Nanobody mutations and predicted binding to an Ignisphaera TrmB domain protein

The target is the transcription regulator TrmB N-terminal domain-containing protein from Ignisphaera.

Target sequence: MSQQQDLVLKIVELLKYLEVLEGDEKTSHTLDELSKRWGVDADRARGILRKLRREGFVRRTRSGRYKLTLAAKVLIRIYKRVKR

Starting nanobody, numbered sequentially along the chain: EVQLVESGGRLVRTGGSLRLSCAASGRTSSILAIGWFRQAPGKEREVVAAIIWNGDLSWHADFVKGRFTISRDNAKNTVYLQMNSLKPEDTAVYYCAATAFGGGRASFRYWGQGTQVTVSS

Folding the sequences together gives this model.
């Protein structure tokens, strides 16, 4: 029950942030854009992004923008199926 | 630290069926999800289906819906891809791949060597 359920709950919480970055191959976002869409200040947004990058769900481009990784896209697709 | 081995690819006729297997070993407790991918000659690799490692949640690409089904055997650390109503355009090398927590920038860190599926007319 414990560890797997805790892991799933963590993934679901992260997915609410990740869905904001969803888009096509060229879609990327700035820190300021994400701060506004998440409804948090810049420091909080940086913290969220640090965690998402550490887990392999977001990458930072050379120009300092943020994009979803393939793993994140796959997880969002799985999650959306369950929410239906 | 995770090893993945695909098996089951072979030549089949149009309309036929195959089941591919992806056996996982090593530090499998770190695996979050397994995906099946395919790559035909001269084409980009594409996601076919994916499943949560320790759960029933799964997803299938639209181009295989109704024909392919991903599943998992908890006891064998194995993920399957049941492929029905095969078409020549399904001809490809099929790979399983795993994403795991702590993987950094690499979204699917662990890949099998692939298994060839060939569908003849």
């Amino acid at each position: 029950m414990s560890q797997q359920q805790d892991l799933v709950l963590k993934i679901v919480e992260l997915l609410k942030y990740l869905e904001v970055l969803e888009g096509d191959e060229k879609t990327s976002h700035t820190l300021d854009e994400l701060s506004k869409r998440w409804g948090v200040d810049a420091d909080r947004a940086r913290g969220i992004l640090r965690k998402l990058r550490r887990e392999g769900f977001v990458r930072r481009t050379r120009s300092g923008r943020y994009k979803l990784t393939l793993a994140a896209k796959v997880l969002i697709r799985i999650y959306k199926r369950v929410k239906r | 630290e995770v090893q993945l081995v695909e098996s089951g690819g072979r030549l089949v006729r149009t309309g036929g069926s195959l089941r591919l297997s992806c056996a996982a070993s090593g530090r499998t407790s770190s695996i979050l999800a397994i995906g099946w991918f395919r790559q035909a000659p001269g084409k980009e690799r594409e996601v076919v289906a994916a499943i949560i490692w320790n759960g029933d949640l799964s997803w299938h690409a639209d181009f295989v819906k109704g024909r392919f089904t991903i599943s998992r055997d908890n006891a064998k650390n194995t993920v399957y891809l049941q492929m029905n109503s095969l078409k020549p355009e399904d001809t490809a090398v099929y790979y399983c791949a795993a994403t795991a927590f702590g993987g950094g920038r690499a979204s699917f860190r662990y890949w099998g060597q692939g298994t060839q599926v060939t569908v003849s007319s």

All structures and binding outcomes here are computed rather than measured, so they may be mistaken.

Trial 1. The starting nanobody is the first parent sequence. What does S58→T/R105→S, in CDR2 and CDR3, do to it? Result: The pair is predicted to impair binding and is dropped. In the parent, S58 only grazes target I78, and R105 grazes target R59 and T69. The variant cannot be placed reliably, and such light contacts do not explain the loss.

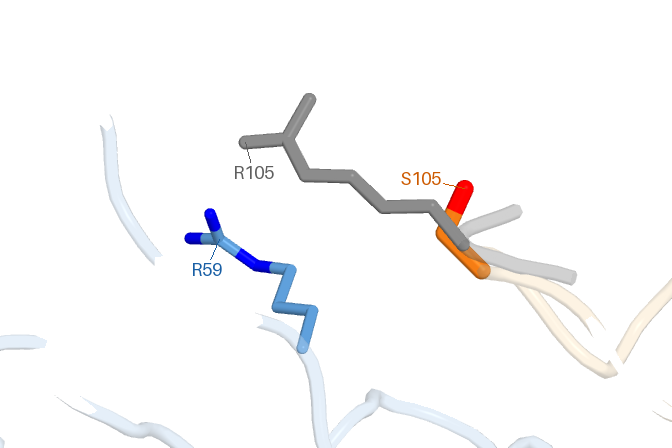
R105→S near target R59, with the old side chain gray, the new one orange and the target blue. Throughout, dashed lines are the polar contacts of just the one model drawn; some don't hold up in repeat predictions, and the text doesn't count them.

Trial 2. How does A106→W in CDR3 fare? Result: It is predicted to impair binding, so the parent sequence stands. A106 has no stable contact with the target, and the variant has no dependable pose. The large indole may lack room in this version of the loop.

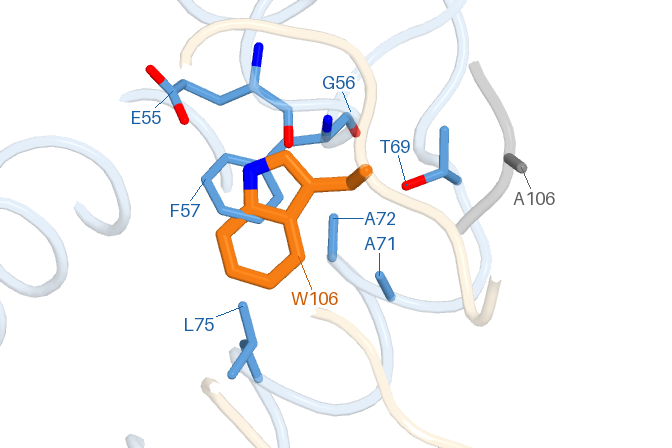
A106→W laid onto the parent's pose, with target E55, G56, F57, T69, A71, A72 and L75.

Trial 3. What follows from A50→W/W59→E in CDR2? Result: Impaired binding is predicted, and neither mutation is kept. A50 rests against target I78, and W59 against target R77 and I78. The variant's placement is uncertain. Crowding at position 50 or loss of the aromatic surface at 59 could each be responsible.

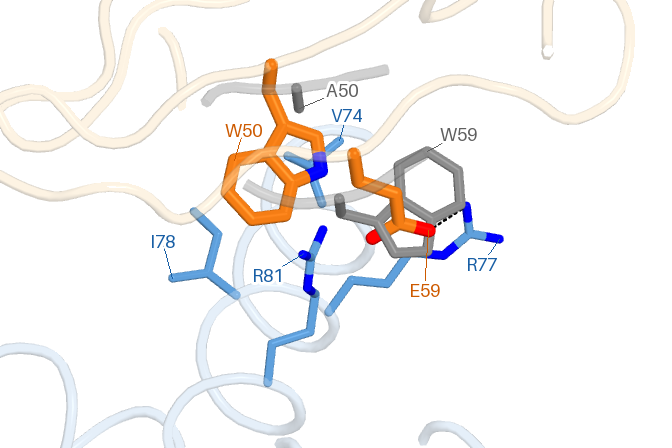
A50→W/W59→E beside target V74, R77, I78 and R81.

Trial 4. Does I51→M/N54→M in CDR2 alter binding? Result: Predicted binding is about the same, and the parent sequence stays. M51 skims target I78 and M54 lies against target Q4, just as the original residues do. Binder L32 loses contact with target L75, at no evident net cost.

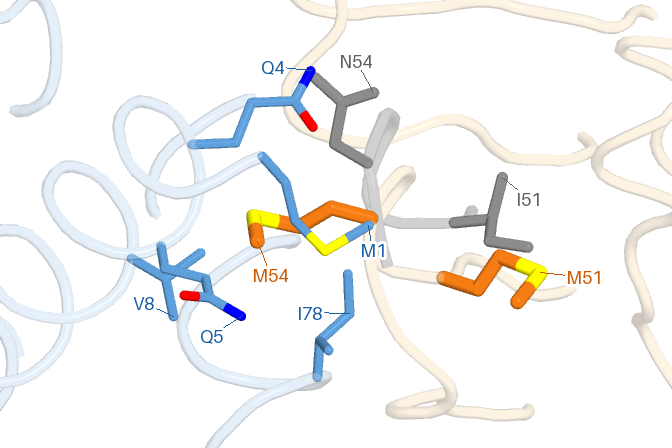
I51→M/N54→M with target M1, Q4, Q5, V8 and I78.

Trial 5. What is the effect of A50→I/I51→E in CDR2? Result: This pair is predicted to impair binding and is set aside. A50 sits against target I78, which I51 hardly reaches, and no reliable pose emerges for the variant. Isoleucine may be too bulky at 50, or glutamate may put a charge in nonpolar surroundings at 51.

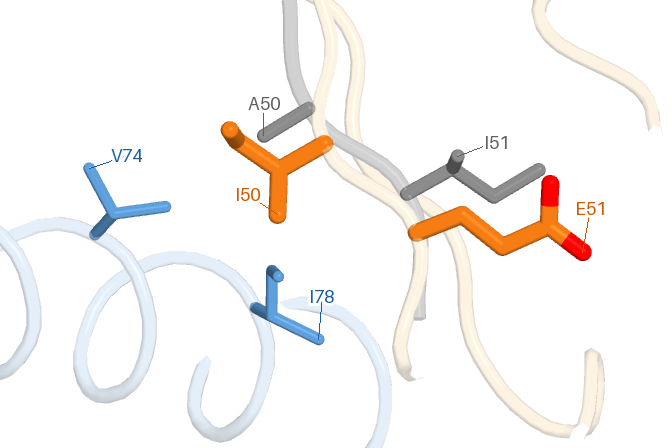
A50→I/I51→E near target V74 and I78.

Trial 6. What happens with G102→I in CDR3? Result: The prediction is impaired binding, so glycine stays. G102 only brushes target R54 and E55, and the variant's position on the target is unresolved. Glycine permits backbone shapes that a branched residue resists, and the loop may depend on one of them.

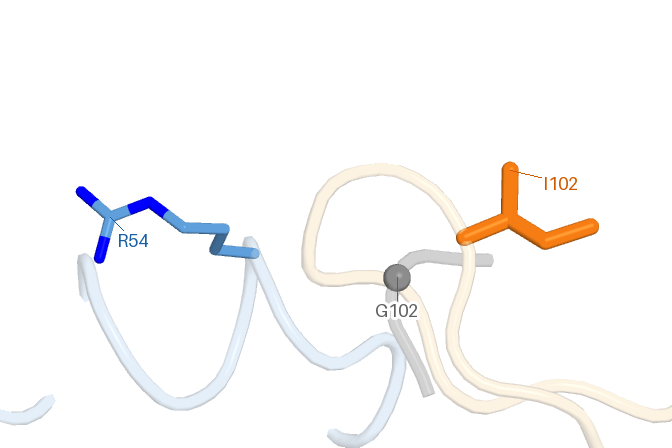
G102→I laid onto the parent's pose, near target R54.

Trial 7. How does T99→V/F101→R in CDR3 compare with the parent sequence? Result: It is predicted to improve binding greatly and becomes the parent sequence. Beforehand, T99 contacts target A71, and F101 covers target L7, I11, E55 and F57. Afterward, V99 has no lasting contact, while R101 forms salt bridges with target D6 and E55. The nanobody shifts: its L32 trades target F57 and L75 for Q3 and Q4, its N54 leaves target Q4, and its E44 approaches the like-charged target E25. The salt bridges plausibly outweigh the losses, although neither mutation is tested alone.

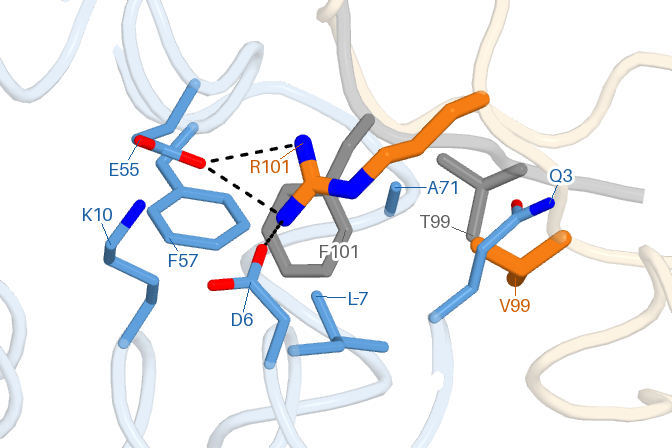
T99→V/F101→R with target Q3, D6, L7, K10, E55, F57 and A71.

Trial 8. What does A106→W do in this parent sequence? Result: Here it is predicted to improve binding, and it is carried forward. A106 offers only a backbone-to-backbone hydrogen bond with target E55. W106 keeps that bond, adds another to E55, and nestles against target L7, I11, E55 and F57. Binder L32 regains target L75 and leaves Q3, Q4 and L7. The indole covers the patch once held by binder F101, which suggests that in trial 2 its site was already occupied.

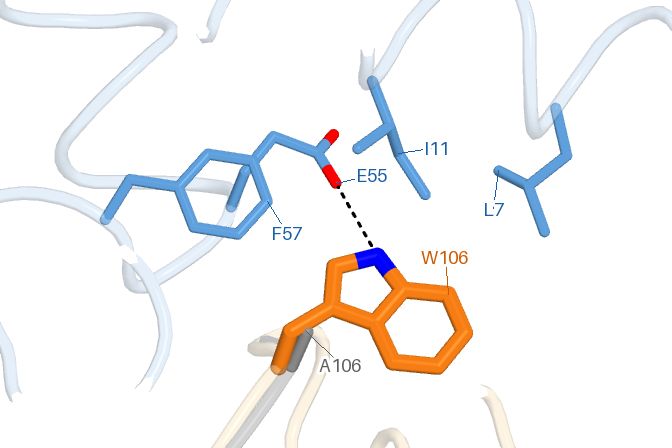
A106→W with target L7, I11, E55 and F57.

Trial 9. What comes of I51→M alone in CDR2? Result: Binding is predicted to stay much the same, and I51 is retained. Either side chain makes only glancing contact with target I78, so the position seems to contribute little directly.

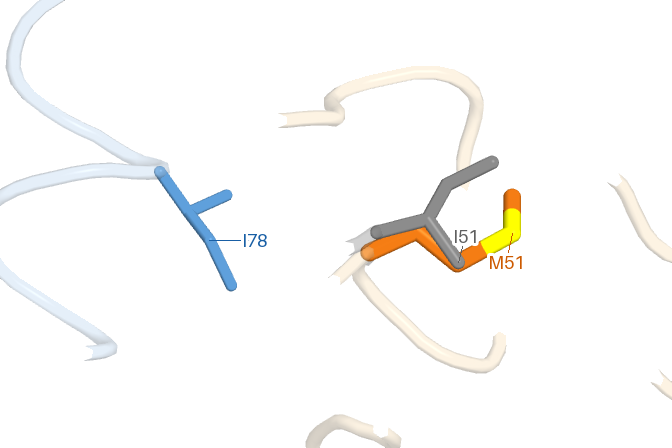
I51→M near target I78.

Trial 10. How does binding respond to W59→Y in CDR2? Result: Little change is predicted, and the parent sequence stands. Like tryptophan, tyrosine lies against target R77 and I78, and it also reaches R81. Either aromatic ring appears able to cover the isoleucine and the neighboring arginine.

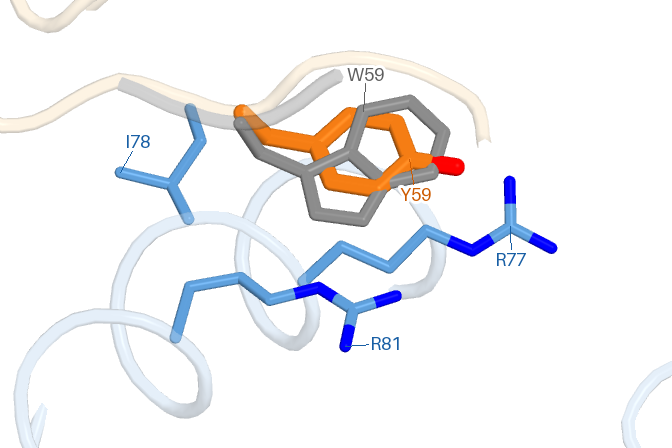
W59→Y with target R77, I78 and R81.

Trial 11. Does S58→R in CDR2 make a difference? Result: It leaves predicted binding essentially unchanged and is not adopted. S58 grazes target I78, while R58 grazes I78 and R81. The long, charged side chain probably stays mostly in solvent.

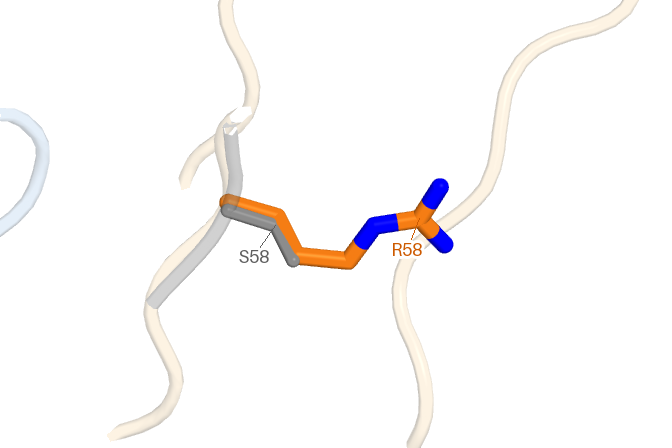
S58→R, with no target residue close enough to be drawn.

Trial 12. What is the outcome of W106→N in CDR3? Result: This mutation is predicted to impair binding severely, so W106 stays. N106 still touches target E55 but loses the hydrogen bonds to it, along with the packing against target L7, I11 and F57. Binder L32 swaps target L75 for L7, and binder V99 meets target A71. A small polar amide seems a poor substitute for the indole on this largely hydrophobic patch.

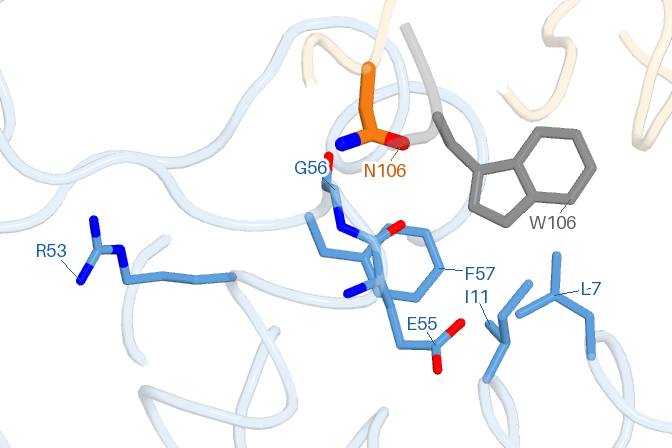
W106→N with target L7, I11, R53, E55, G56 and F57.

Trial 13. How does I52→L/W106→F, in CDR2 and CDR3, fare? Result: Together they are predicted to impair binding, and both are dropped. L52 contacts target I78 and Y79 as I52 does. F106 keeps target L7, F57 and the backbone bond with E55, but loses the packing against I11 and E55 and the additional hydrogen bond. The smaller ring, which has no hydrogen bond donor, is the likelier cause, though the trial does not separate the mutations.

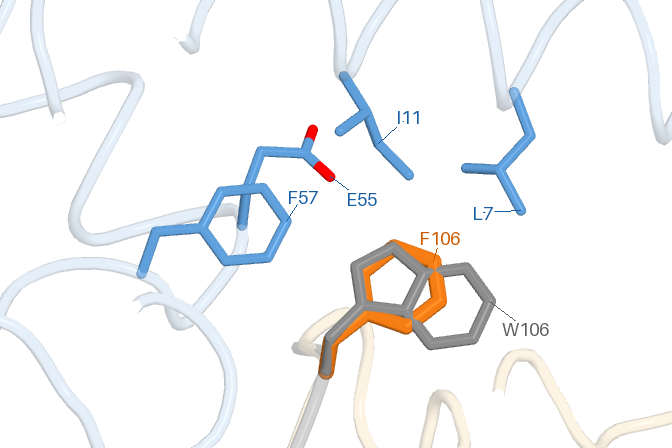
W106→F with target L7, I11, E55 and F57.

Trial 14. What does R105→S in CDR3 do on its own? Result: Predicted binding holds about level, and R105 remains. Arginine lies along target E55 and G56 without a salt bridge, and serine still contacts E55, so the charge appears dispensable. Because the parent sequence has changed, this does not show that S58→T causes the loss in trial 1.

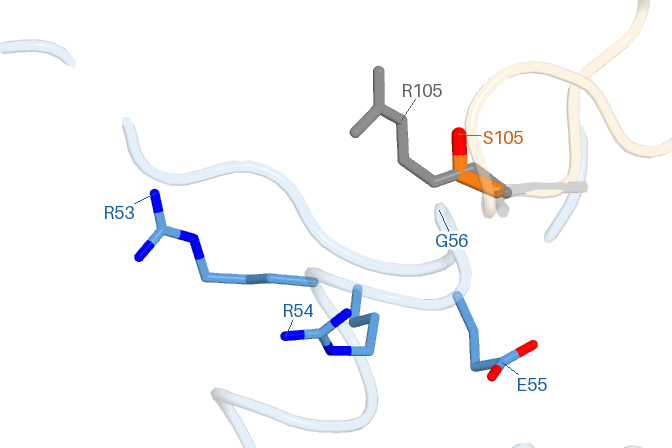
R105→S with target R53, R54, E55 and G56.

Trial 15. What follows from I52→V in CDR2? Result: No clear change in binding is predicted, so I52 stays. The shorter valine keeps target Y79 but no longer reaches I78, and binder W106 loses its packing against target E55. A somewhat smaller hydrophobic residue seems sufficient here.

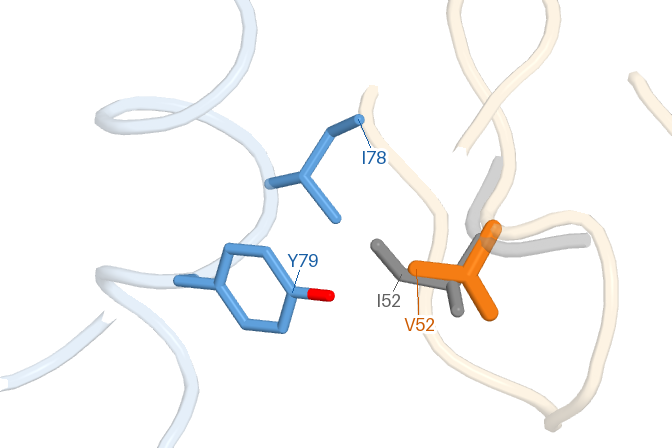
I52→V beside target I78 and Y79.

Trial 16. How does I51→Q in CDR2 affect binding? Result: The predicted effect is roughly neutral, and the mutation is not kept. Glutamine, like isoleucine, scarcely meets target I78, which may be why an uncharged polar side chain is tolerated.

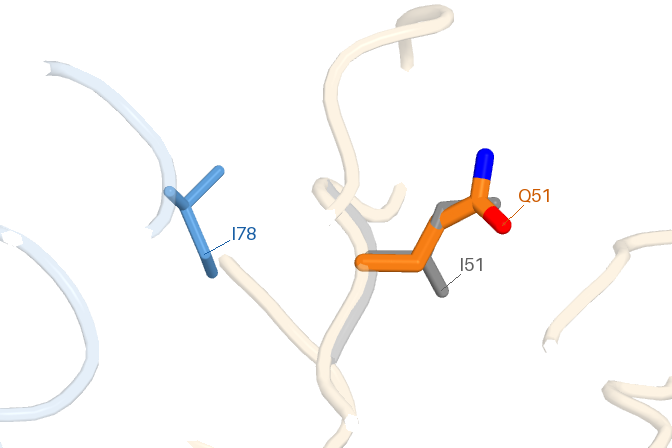
I51→Q near target I78.

Trial 17. What happens with I51→A/S107→T, in CDR2 and CDR3? Result: Binding is predicted to be about the same, and the parent sequence is retained. Before and after, position 51 only brushes target I78 and position 107 only brushes target A71, suggesting that both are peripheral. Binder W106 loses its packing against target E55 with no apparent penalty.

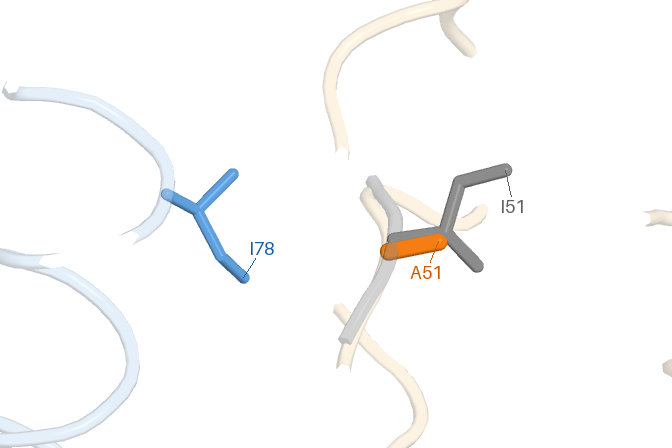
I51→A near target I78.

The best design overall carries T99→V/F101→R/A106→W. It is predicted to bind far better than the starting nanobody, and its interface is modelled with confidence.

Final sequence: EVQLVESGGRLVRTGGSLRLSCAASGRTSSILAIGWFRQAPGKEREVVAAIIWNGDLSWHADFVKGRFTISRDNAKNTVYLQMNSLKPEDTAVYYCAAVARGGGRWSFRYWGQGTQVTVSS

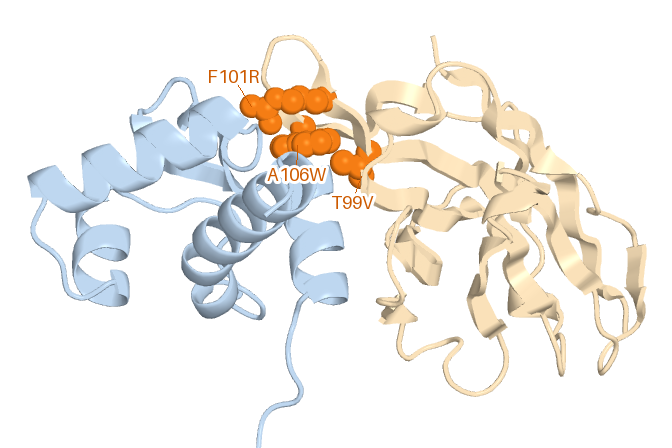
The whole final complex, with the target pale blue, the binder pale orange and the side chains from T99→V/F101→R/A106→W as orange spheres.

The predictions favor a large aromatic residue on the target patch formed by L7, I11 and F57, together with polar partners for the adjacent E55. Tryptophan at binder position 106 supplies both packing and hydrogen bonding. Arginine at 101, introduced together with valine at 99, adds a salt bridge to target E55 and appears to leave the patch free for the indole.

The rest of the modelled interface is mostly hydrophobic. Binder L32 meets target I11 and L75, binder F37 meets target L70, and binder F108 covers target L70, A71 and V74. In CDR2, A50, I52, L57 and W59 line the target helix from R77 to Y79. The predictions accept tryptophan or tyrosine at 59 and isoleucine or valine at 52, and in the final background they tolerate the substitutions tried at 51, 58, 105 and 107.

The predictions most clearly disfavor asparagine at binder position 106, and also tryptophan there while T99 and F101 remain. Replacing G102 with isoleucine is unfavorable in the starting background. Phenylalanine at 106, bulk at 50 and glutamate at 51 or 59 also call for caution, though each is seen only alongside another mutation.